Mutations in a minibinder designed against a pentapeptide repeat-containing protein

Target sequence: MQDLKRITQPELDLLIEKHEQWLATNEKEGEKLFLQCVDLRNLDFHSADLQYSTIVMSSLSDANLSYCDLSYSDLSYNECISTRFTHARMKDIELHHTNLEWANLVKANLENACLAEANISEADAR

Starting binder sequence: MRFEHDRKYEEIKEKYGFLAAVEMLLILQELTEEKFGPPSEGEGPYEYLTREGSEELWIEAAEKVEELLKQ

Modelled complex:
Amino acid sequence: MQDLKRITQPELDLLIEKHEQWLATNEKEGEKLFLQCVDLRNLDFHSADLQYSTIVMSSLSDANLSYCDLSYSDLSYNECISTRFTHARMKDIELHHTNLEWANLVKANLENACLAEANISEADAR
Amino acid sequence: MRFEHDRKYEEIKEKYGFLAAVEMLLILQELTEEKFGPPSEGEGPYEYLTREGSEELWIEAAEKVEELLKQ
């Protein structure tokens, strides 16, 4: 049985930097953020531009994704228990089978988000 | 059709927890790659794993993870 690989805050910071470079150079430099089977609990995503990223089969519980741009990203099959998405841009995001129980989605933009089989019990989306 | 194989993932997750469901998806990725080849560029995990003709693979993956959990 596989355990999730723990990602440290400095490792995440570097991955985010590479992803933002990838976006800024039209995919010519940097590296698209692609993570699966990782433990990202309690990490801070620094209000980053994470458009078109993929984080799947992972735990983001208690992570801070407030003010991030997650538009066109795939966050399917995750645990996002009590994750902060306050003011996040989440246009066209994929959240299939993601557990968003207790998540804070206040002021998040969920235009065209796909929430098939997502658990939004006790999520706050005012 | 697509709704049917989604059910197996949720059943495993509810009965055995998130990590068991992740193991099921990893098995499913292997079975899917064997049958269909690797994902197309830009194809997300949900689209890849729910391709037409994948339904029996979801059942097989669920059975394999349950067998592992029984020891």

All complex structures were predicted, and the effects on binding were computed from them rather than measured.

Trial 1. F18→M was made in the starting design, which served as the first reference (the best design so far). In helix 2 of the binder, F18 lay against target loop residues S58, N78 and E79. The mutation was predicted to destabilize the complex severely, and no reliable binding mode was found. A broad, rigid ring probably covered this polar surface in a way that a flexible methionine could not.

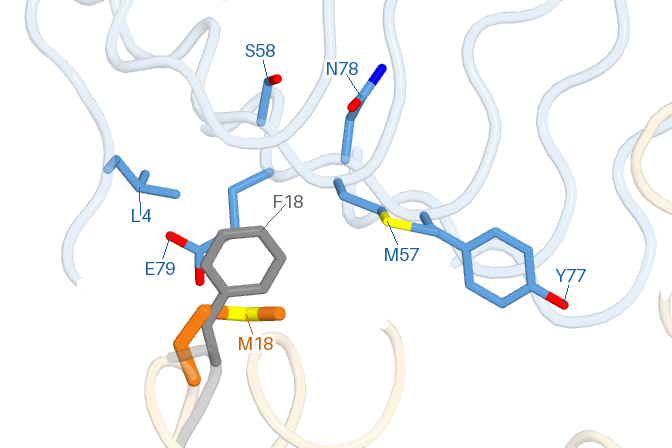
F18→M, overlaid on the reference pose near target S58, N78 and E79, with the old side chain in gray, the new one in orange and target residues in blue. Throughout, dashed lines are the polar contacts of just the one model drawn; some don't hold up in repeat predictions, and the text doesn't count them.

Trial 2. L26→V shortened a helix 2 side chain that touched target Q2 and C37. It was predicted to be tolerated, and the reference stood. Valine only grazed these residues and target M57, but binder V22 reached target Q2 and binder Q29 formed a hydrogen bond to target Q36. The neighbors may have made up for the lost packing.

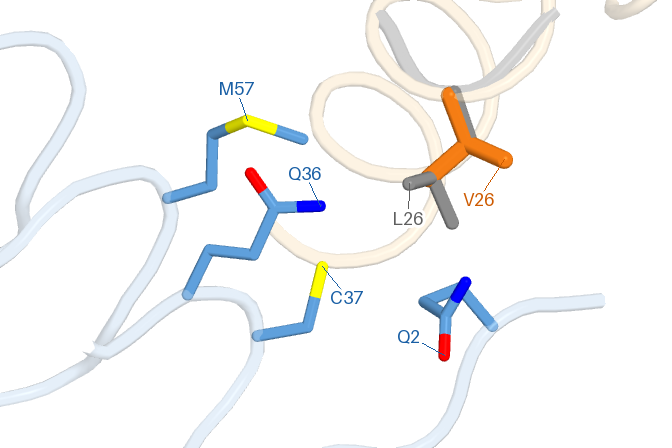
L26→V with target Q2, Q36, C37 and M57.

Trial 3. E10→D + L49→V altered helices 1 and 3. E10 had rested on target H97 and hydrogen-bonded to it, while L49 had only brushed target M57. The pair came out behind in the prediction. D10 kept the hydrogen bond but lost the packing and sat near the like charge of target E117, and V49 made no lasting target contact. Elsewhere, binder L26 replaced Q29 against target M57, Q29 bonded to target Q36, and binder P45 met target F34. Charge repulsion or reduced packing could explain the result, but the mutations were not separated.

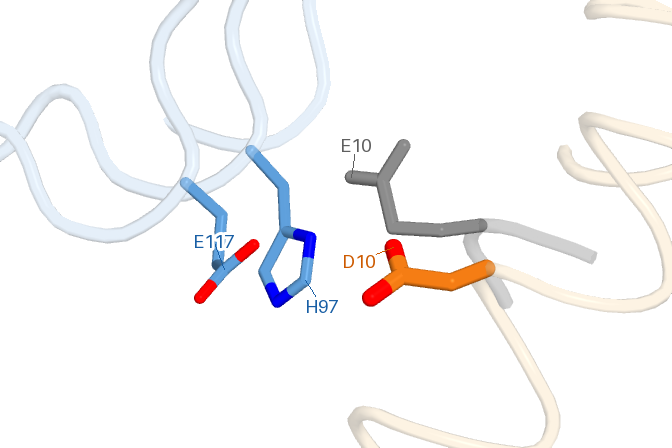
E10→D with target H97 and E117.

Trial 4. Y9→N + E23→K replaced a helix 1 ring that lay on target Y77 and H97, and a helix 2 glutamate that touched target M1 and hydrogen-bonded to the backbone of target Q2. Together they were predicted to be harmful. N9 hardly reached Y77, and K23 leaned on Q2 without the hydrogen bond. Binder A20 gained contact with target M1, while binder L26 left target C37. Either the missing ring or the reversed charge may have been responsible.

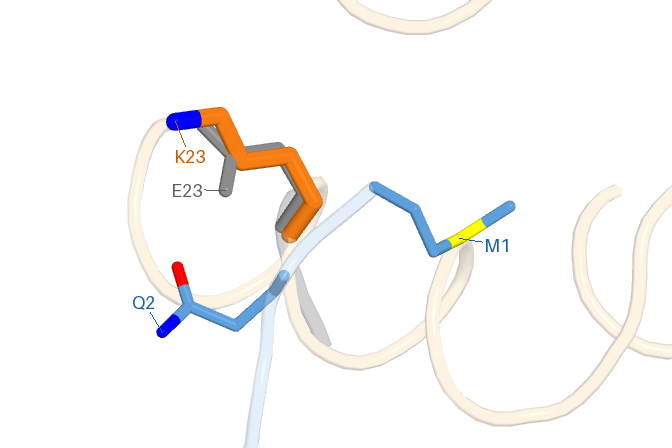
E23→K with target M1 and Q2.

Trial 5. E23→M changed only the glutamate beside target M1 and Q2. The variant fell far behind in the prediction and could not be placed on the target with confidence. Methionine is similar in length but has no polar tip, which suggested that the exposed backbone at the start of the target chain suited a polar neighbor.

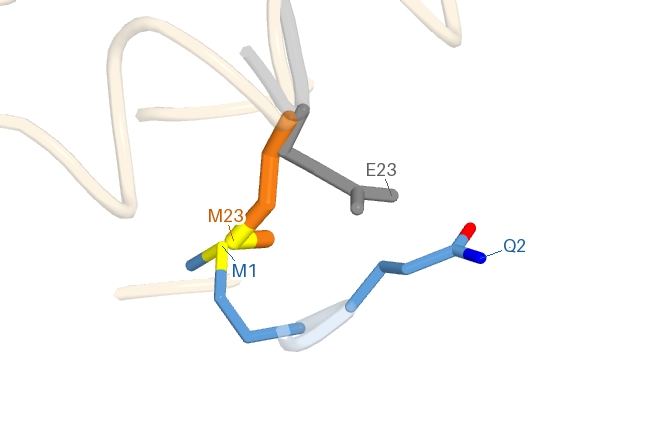
E23→M, overlaid on the reference pose, with target M1 and Q2.

Trial 6. E10→M removed the helix 1 carboxylate that hydrogen-bonded to target H97. This was predicted to destabilize the complex. M10 still lay against the histidine, and binder A20 gained contact with target M1, but the hydrogen bond was gone. Packing alone was apparently insufficient here. Of the residues tried at position 10, only glutamate provided both packing and the bond.

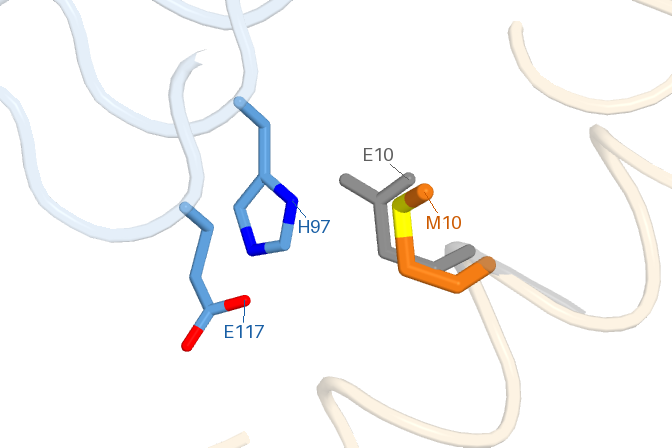
E10→M with target H97 and E117.

Trial 7. K8→L + L49→F replaced a helix 1 lysine with no steady target contact and the helix 3 leucine that skimmed target M57. The combination was predicted to be advantageous and became the reference. L8 stayed clear of the target, whereas F49 settled against target Y77. Binder P45 also reached Y77 and binder Y46 reached target H97, although binder Q29 lost its packing with target M57. Closer aromatic packing around Y77 was a plausible cause, but neither mutation was tested alone, and leucine at position 8 might have helped the helix itself.

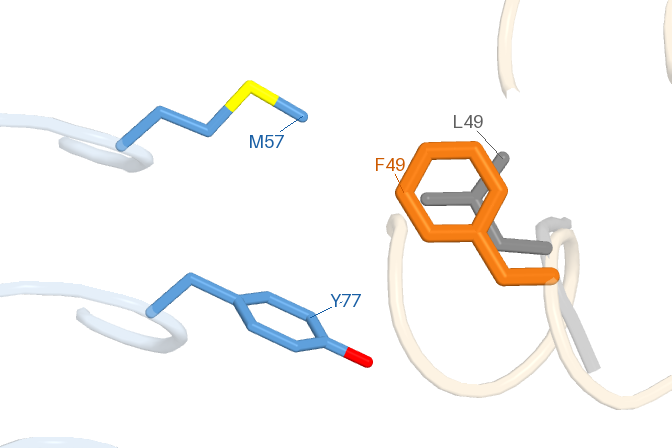
L49→F with target M57 and Y77.

Trial 8. Y9→H, made in this new reference, put a smaller, more polar ring where the tyrosine had met target Y77 and H97. The change was predicted to be highly damaging, and the modelled complex had no dependable arrangement. Along with the asparagine variant in trial 4, this suggested that the site needed the larger ring surface of tyrosine.

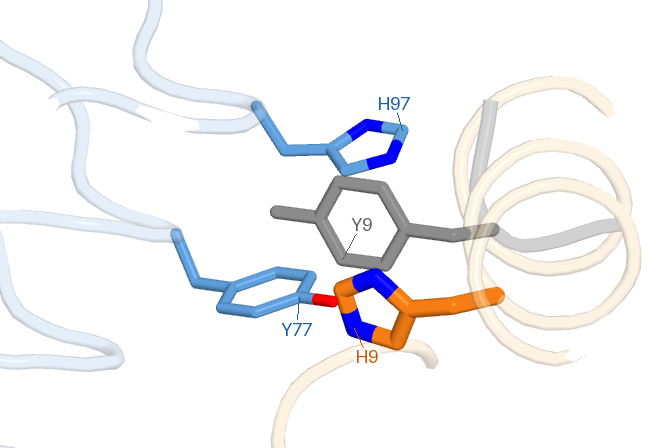
Y9→H with target Y77 and H97.

Trial 9. A20→P altered a residue near the start of helix 2 that made only glancing contact with target M1. It was predicted to be harmless, with no clear gain, and was not retained. The proline fitted against M1. Its lack of a backbone NH probably mattered little in the first turn of a helix, where that group is not needed for helical hydrogen bonds.

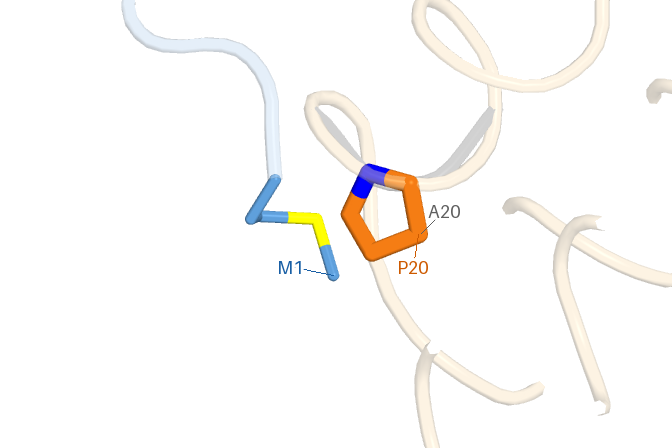
A20→P with target M1.

Trial 10. F18→M was tried again, now alongside L8 and F49, removing the ring that covered target S58, N78 and E79. As before, it came out far behind in the prediction, with no trustworthy placement on the target. The added packing around target Y77 evidently could not substitute for this phenylalanine.

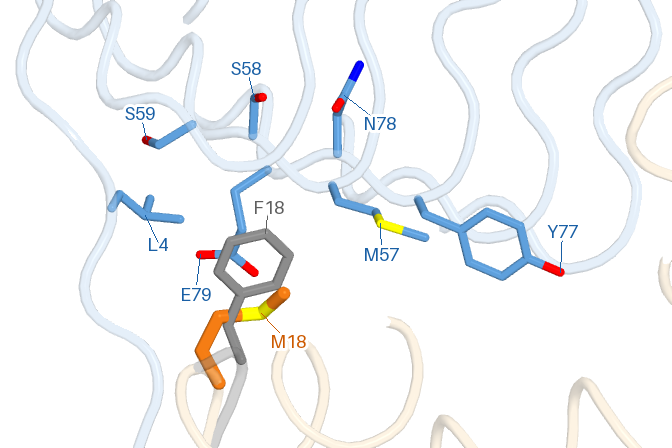
F18→M, overlaid on the reference pose, with target residues including S58, N78 and E79.

Trial 11. L69→A trimmed a helix 4 leucine that rested against target M1. The prediction marked it as harmful. Alanine scarcely reached M1, and binder Y46 and F49 lost their contacts with target H97 and Y77, respectively. The leucine may have helped to steady this particular design, although its local contact did not explain the more distant losses.

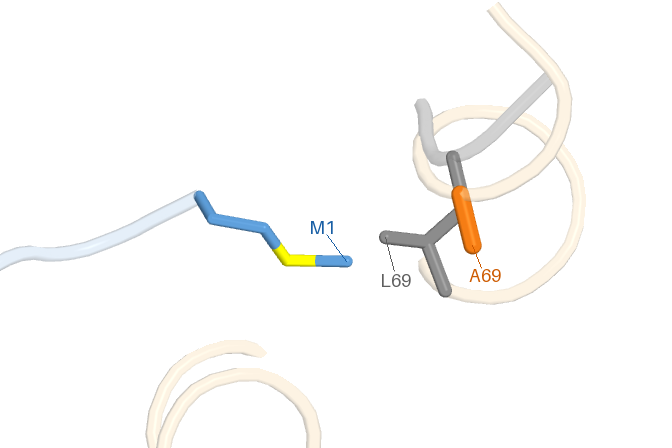
L69→A with target M1.

Trial 12. F49→W enlarged the helix 3 ring that lay on target Y77. The variant came out behind in the prediction. W49 touched both target M57 and Y77, but binder P45 lost Y77 and binder Y46 lost target H97, undoing contacts gained in trial 7. The bulkier indole probably held the rest of helix 3 away from the target.

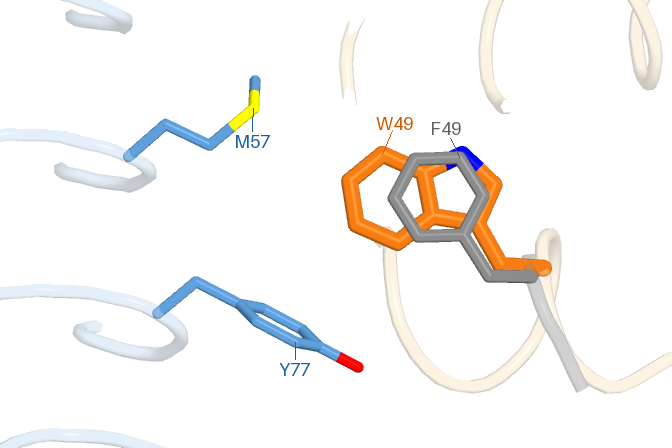
F49→W with target M57 and Y77.

Trial 13. L19→E + Q29→M changed opposite ends of helix 2, where L19 had nestled against target L4 and Q29 had lightly touched target Q36. A large destabilization of the complex was predicted. E19 lay against target M1 instead of L4, binder F18 picked up L4, and M29 met target M57. Exchanging a leucine-to-leucine contact for a charged group was a likely cost, though a contribution from M29 could not be excluded.

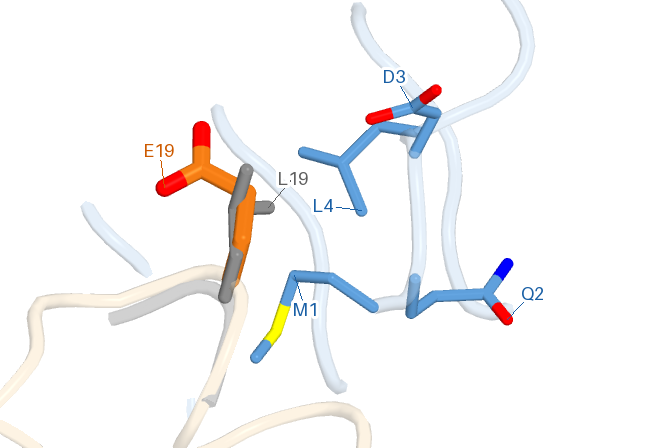
L19→E with target M1, Q2, D3 and L4.

Trial 14. L19→V + Q29→N shortened the same side chains, next to target L4 and Q36, while preserving their chemical character. The pair was predicted to be very damaging, and no credible binding mode emerged. Valine may have been too short to reach L4, and both new residues favor helices less than the originals. As in trial 13, the effect could not be assigned to one position.

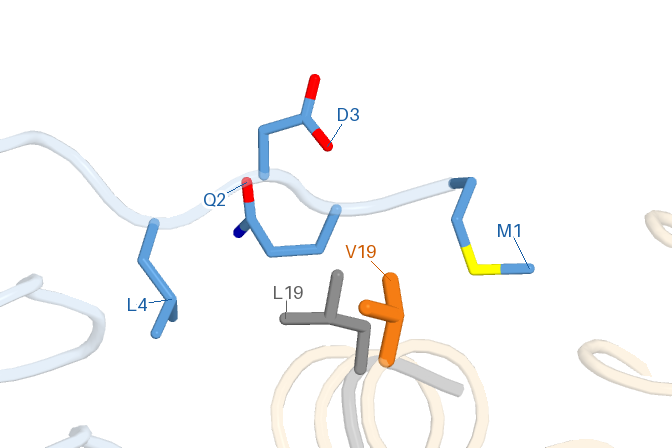
L19→V, overlaid on the reference pose, with target M1, Q2, D3 and L4.

Trial 15. Y46→W replaced a helix 3 tyrosine in contact with target Y77, H96 and H97. It was predicted to be strongly harmful. Of these contacts, tryptophan kept only H96, and binder P45 and F49 also parted from Y77. As at position 49, the larger ring seemed to disturb the shared fit of helix 3 against the target.

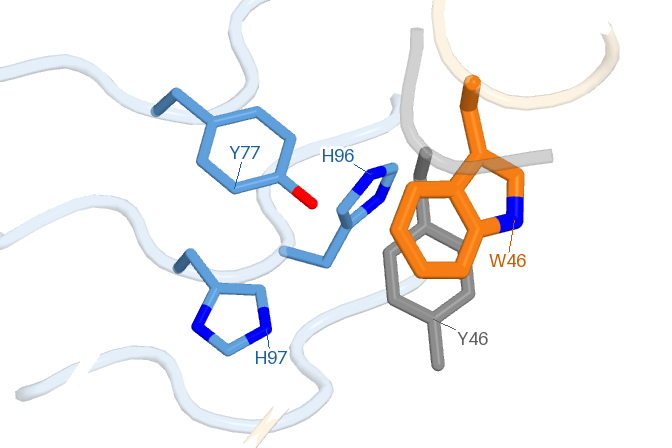
Y46→W with target Y77, H96 and H97.

Trial 16. P45→I changed the proline at the start of helix 3, which touched target strand residue V56 and loop residue Y77. The mutation was predicted to stabilize the complex greatly and was carried into a new reference. I45 kept those contacts, added target M57, and formed a hydrogen bond from its backbone to target D74. Unlike proline, isoleucine has a backbone NH, and at a helix start this group is free to bond with a carboxylate. That bond and the wider hydrophobic contact probably both contributed.

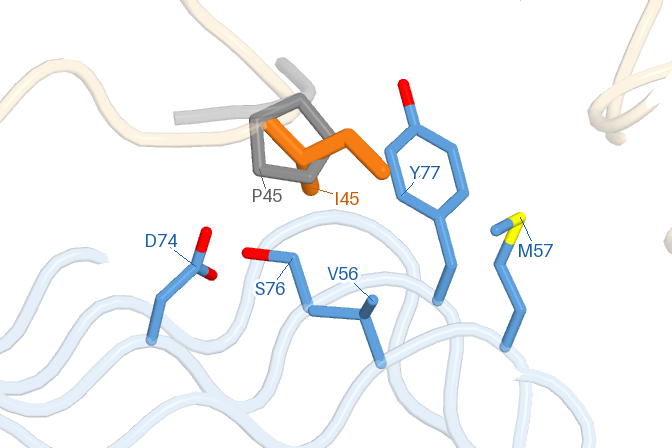
P45→I with target V56, M57, D74, S76 and Y77.

Trial 17. E23→Q removed the charge from the helix 2 residue that touched target M1 and bonded to the backbone of target Q2. The variant came out about level in the prediction, so the reference was unchanged. Q23 kept the M1 contact without the hydrogen bond. Neither that bond nor the negative charge therefore seemed essential in this design. Set against the methionine result in trial 5, a polar end group looked more important.

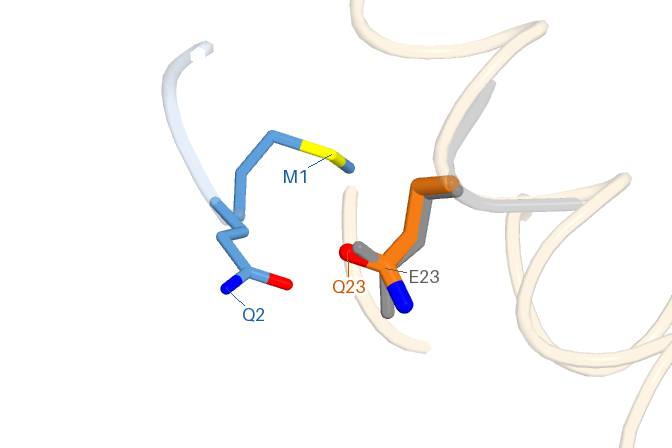
E23→Q with target M1 and Q2.

Trial 18. L69→A was repeated with I45 present, again shortening the helix 4 side chain on target M1. This time it was predicted to be tolerated, though it offered no advantage and was not kept. Alanine again had little contact with M1, but the helix 3 contacts survived. Firmer anchoring by I45 may have made the leucine less important than in trial 11.

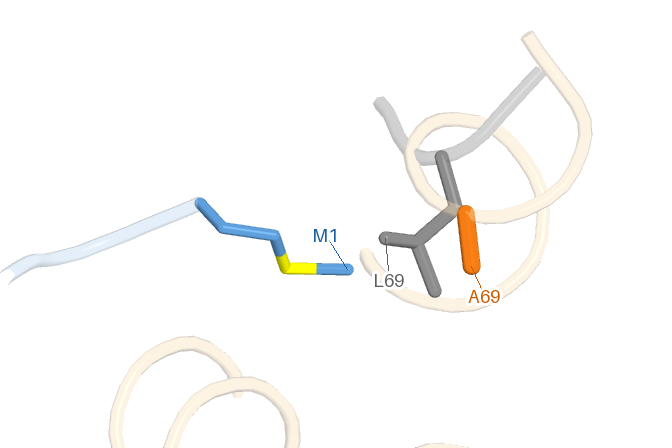
L69→A with target M1.

Trial 19. E23→K + L25→I changed the glutamate beside target M1 and Q2 and a helix 2 leucine lying on target M57 and Y77. The prediction put this pair behind the reference. K23 lost M1 and the hydrogen bond and only brushed Q2, while I25 kept the leucine's contacts. Binder L19 and V22 gained target M1 and Q2, respectively, but binder I45 lost target M57 and binder Y46 lost target Y77. Lysine may have suited the site poorly, or the branching of isoleucine may have shifted helix 3. Neither was tested alone.

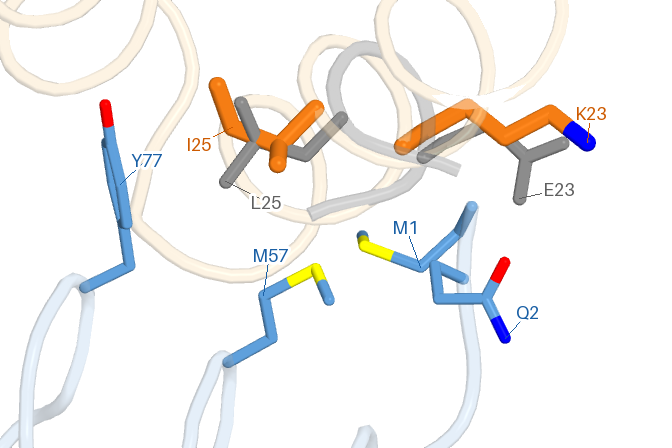
E23→K + L25→I with target M1, Q2, M57 and Y77.

The best design overall came from trial 16 and carried K8→L + P45→I + L49→F. It came out far ahead of the starting design in the prediction, and its interface was modelled with confidence.

Final binder sequence: MRFEHDRLYEEIKEKYGFLAAVEMLLILQELTEEKFGPPSEGEGIYEYFTREGSEELWIEAAEKVEELLKQ

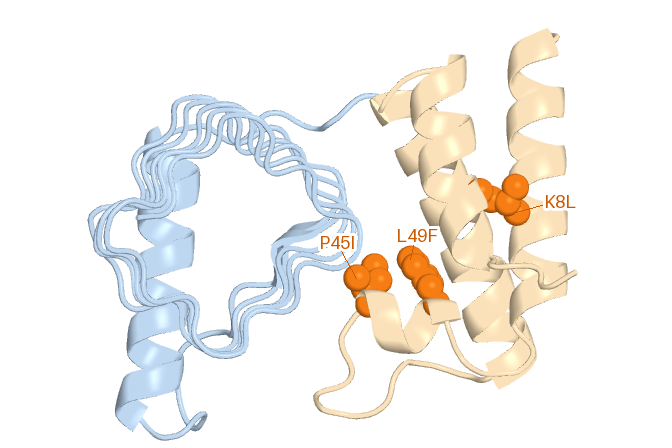
The final complex, with the target in pale blue, the binder in pale orange and side chains that differ from the start as orange spheres.

The predictions favored a binder that surrounded target M57 and Y77 with closely fitted nonpolar and aromatic side chains, supplied here by Y9, V22, L25, I45, Y46 and F49. The clearest gain came from isoleucine at binder position 45, which combined hydrophobic packing with a backbone NH for target D74. The preferred rings were tyrosine at binder positions 9 and 46, beside target Y77 and H97, and phenylalanine at position 18, over target S58, N78 and E79. Phenylalanine at 49 and leucine at 19, the latter against target L4, were also favored, though the evidence came partly or wholly from paired mutations.

Among polar binder positions, the predictions favored glutamate at 10 for target H97, and glutamate or glutamine at 23 beside target M1 and Q2. Positions 20 and 26 each accepted the substitution tried, as did 69 once I45 was present. The changes to avoid, on these predictions, were tryptophan at 46 or 49, smaller polar residues at 9, and methionine at 10, 18 or 23. Lysine at 23 and an aspartate at 10, close to target E117, were also suspect, although each appeared only with another mutation.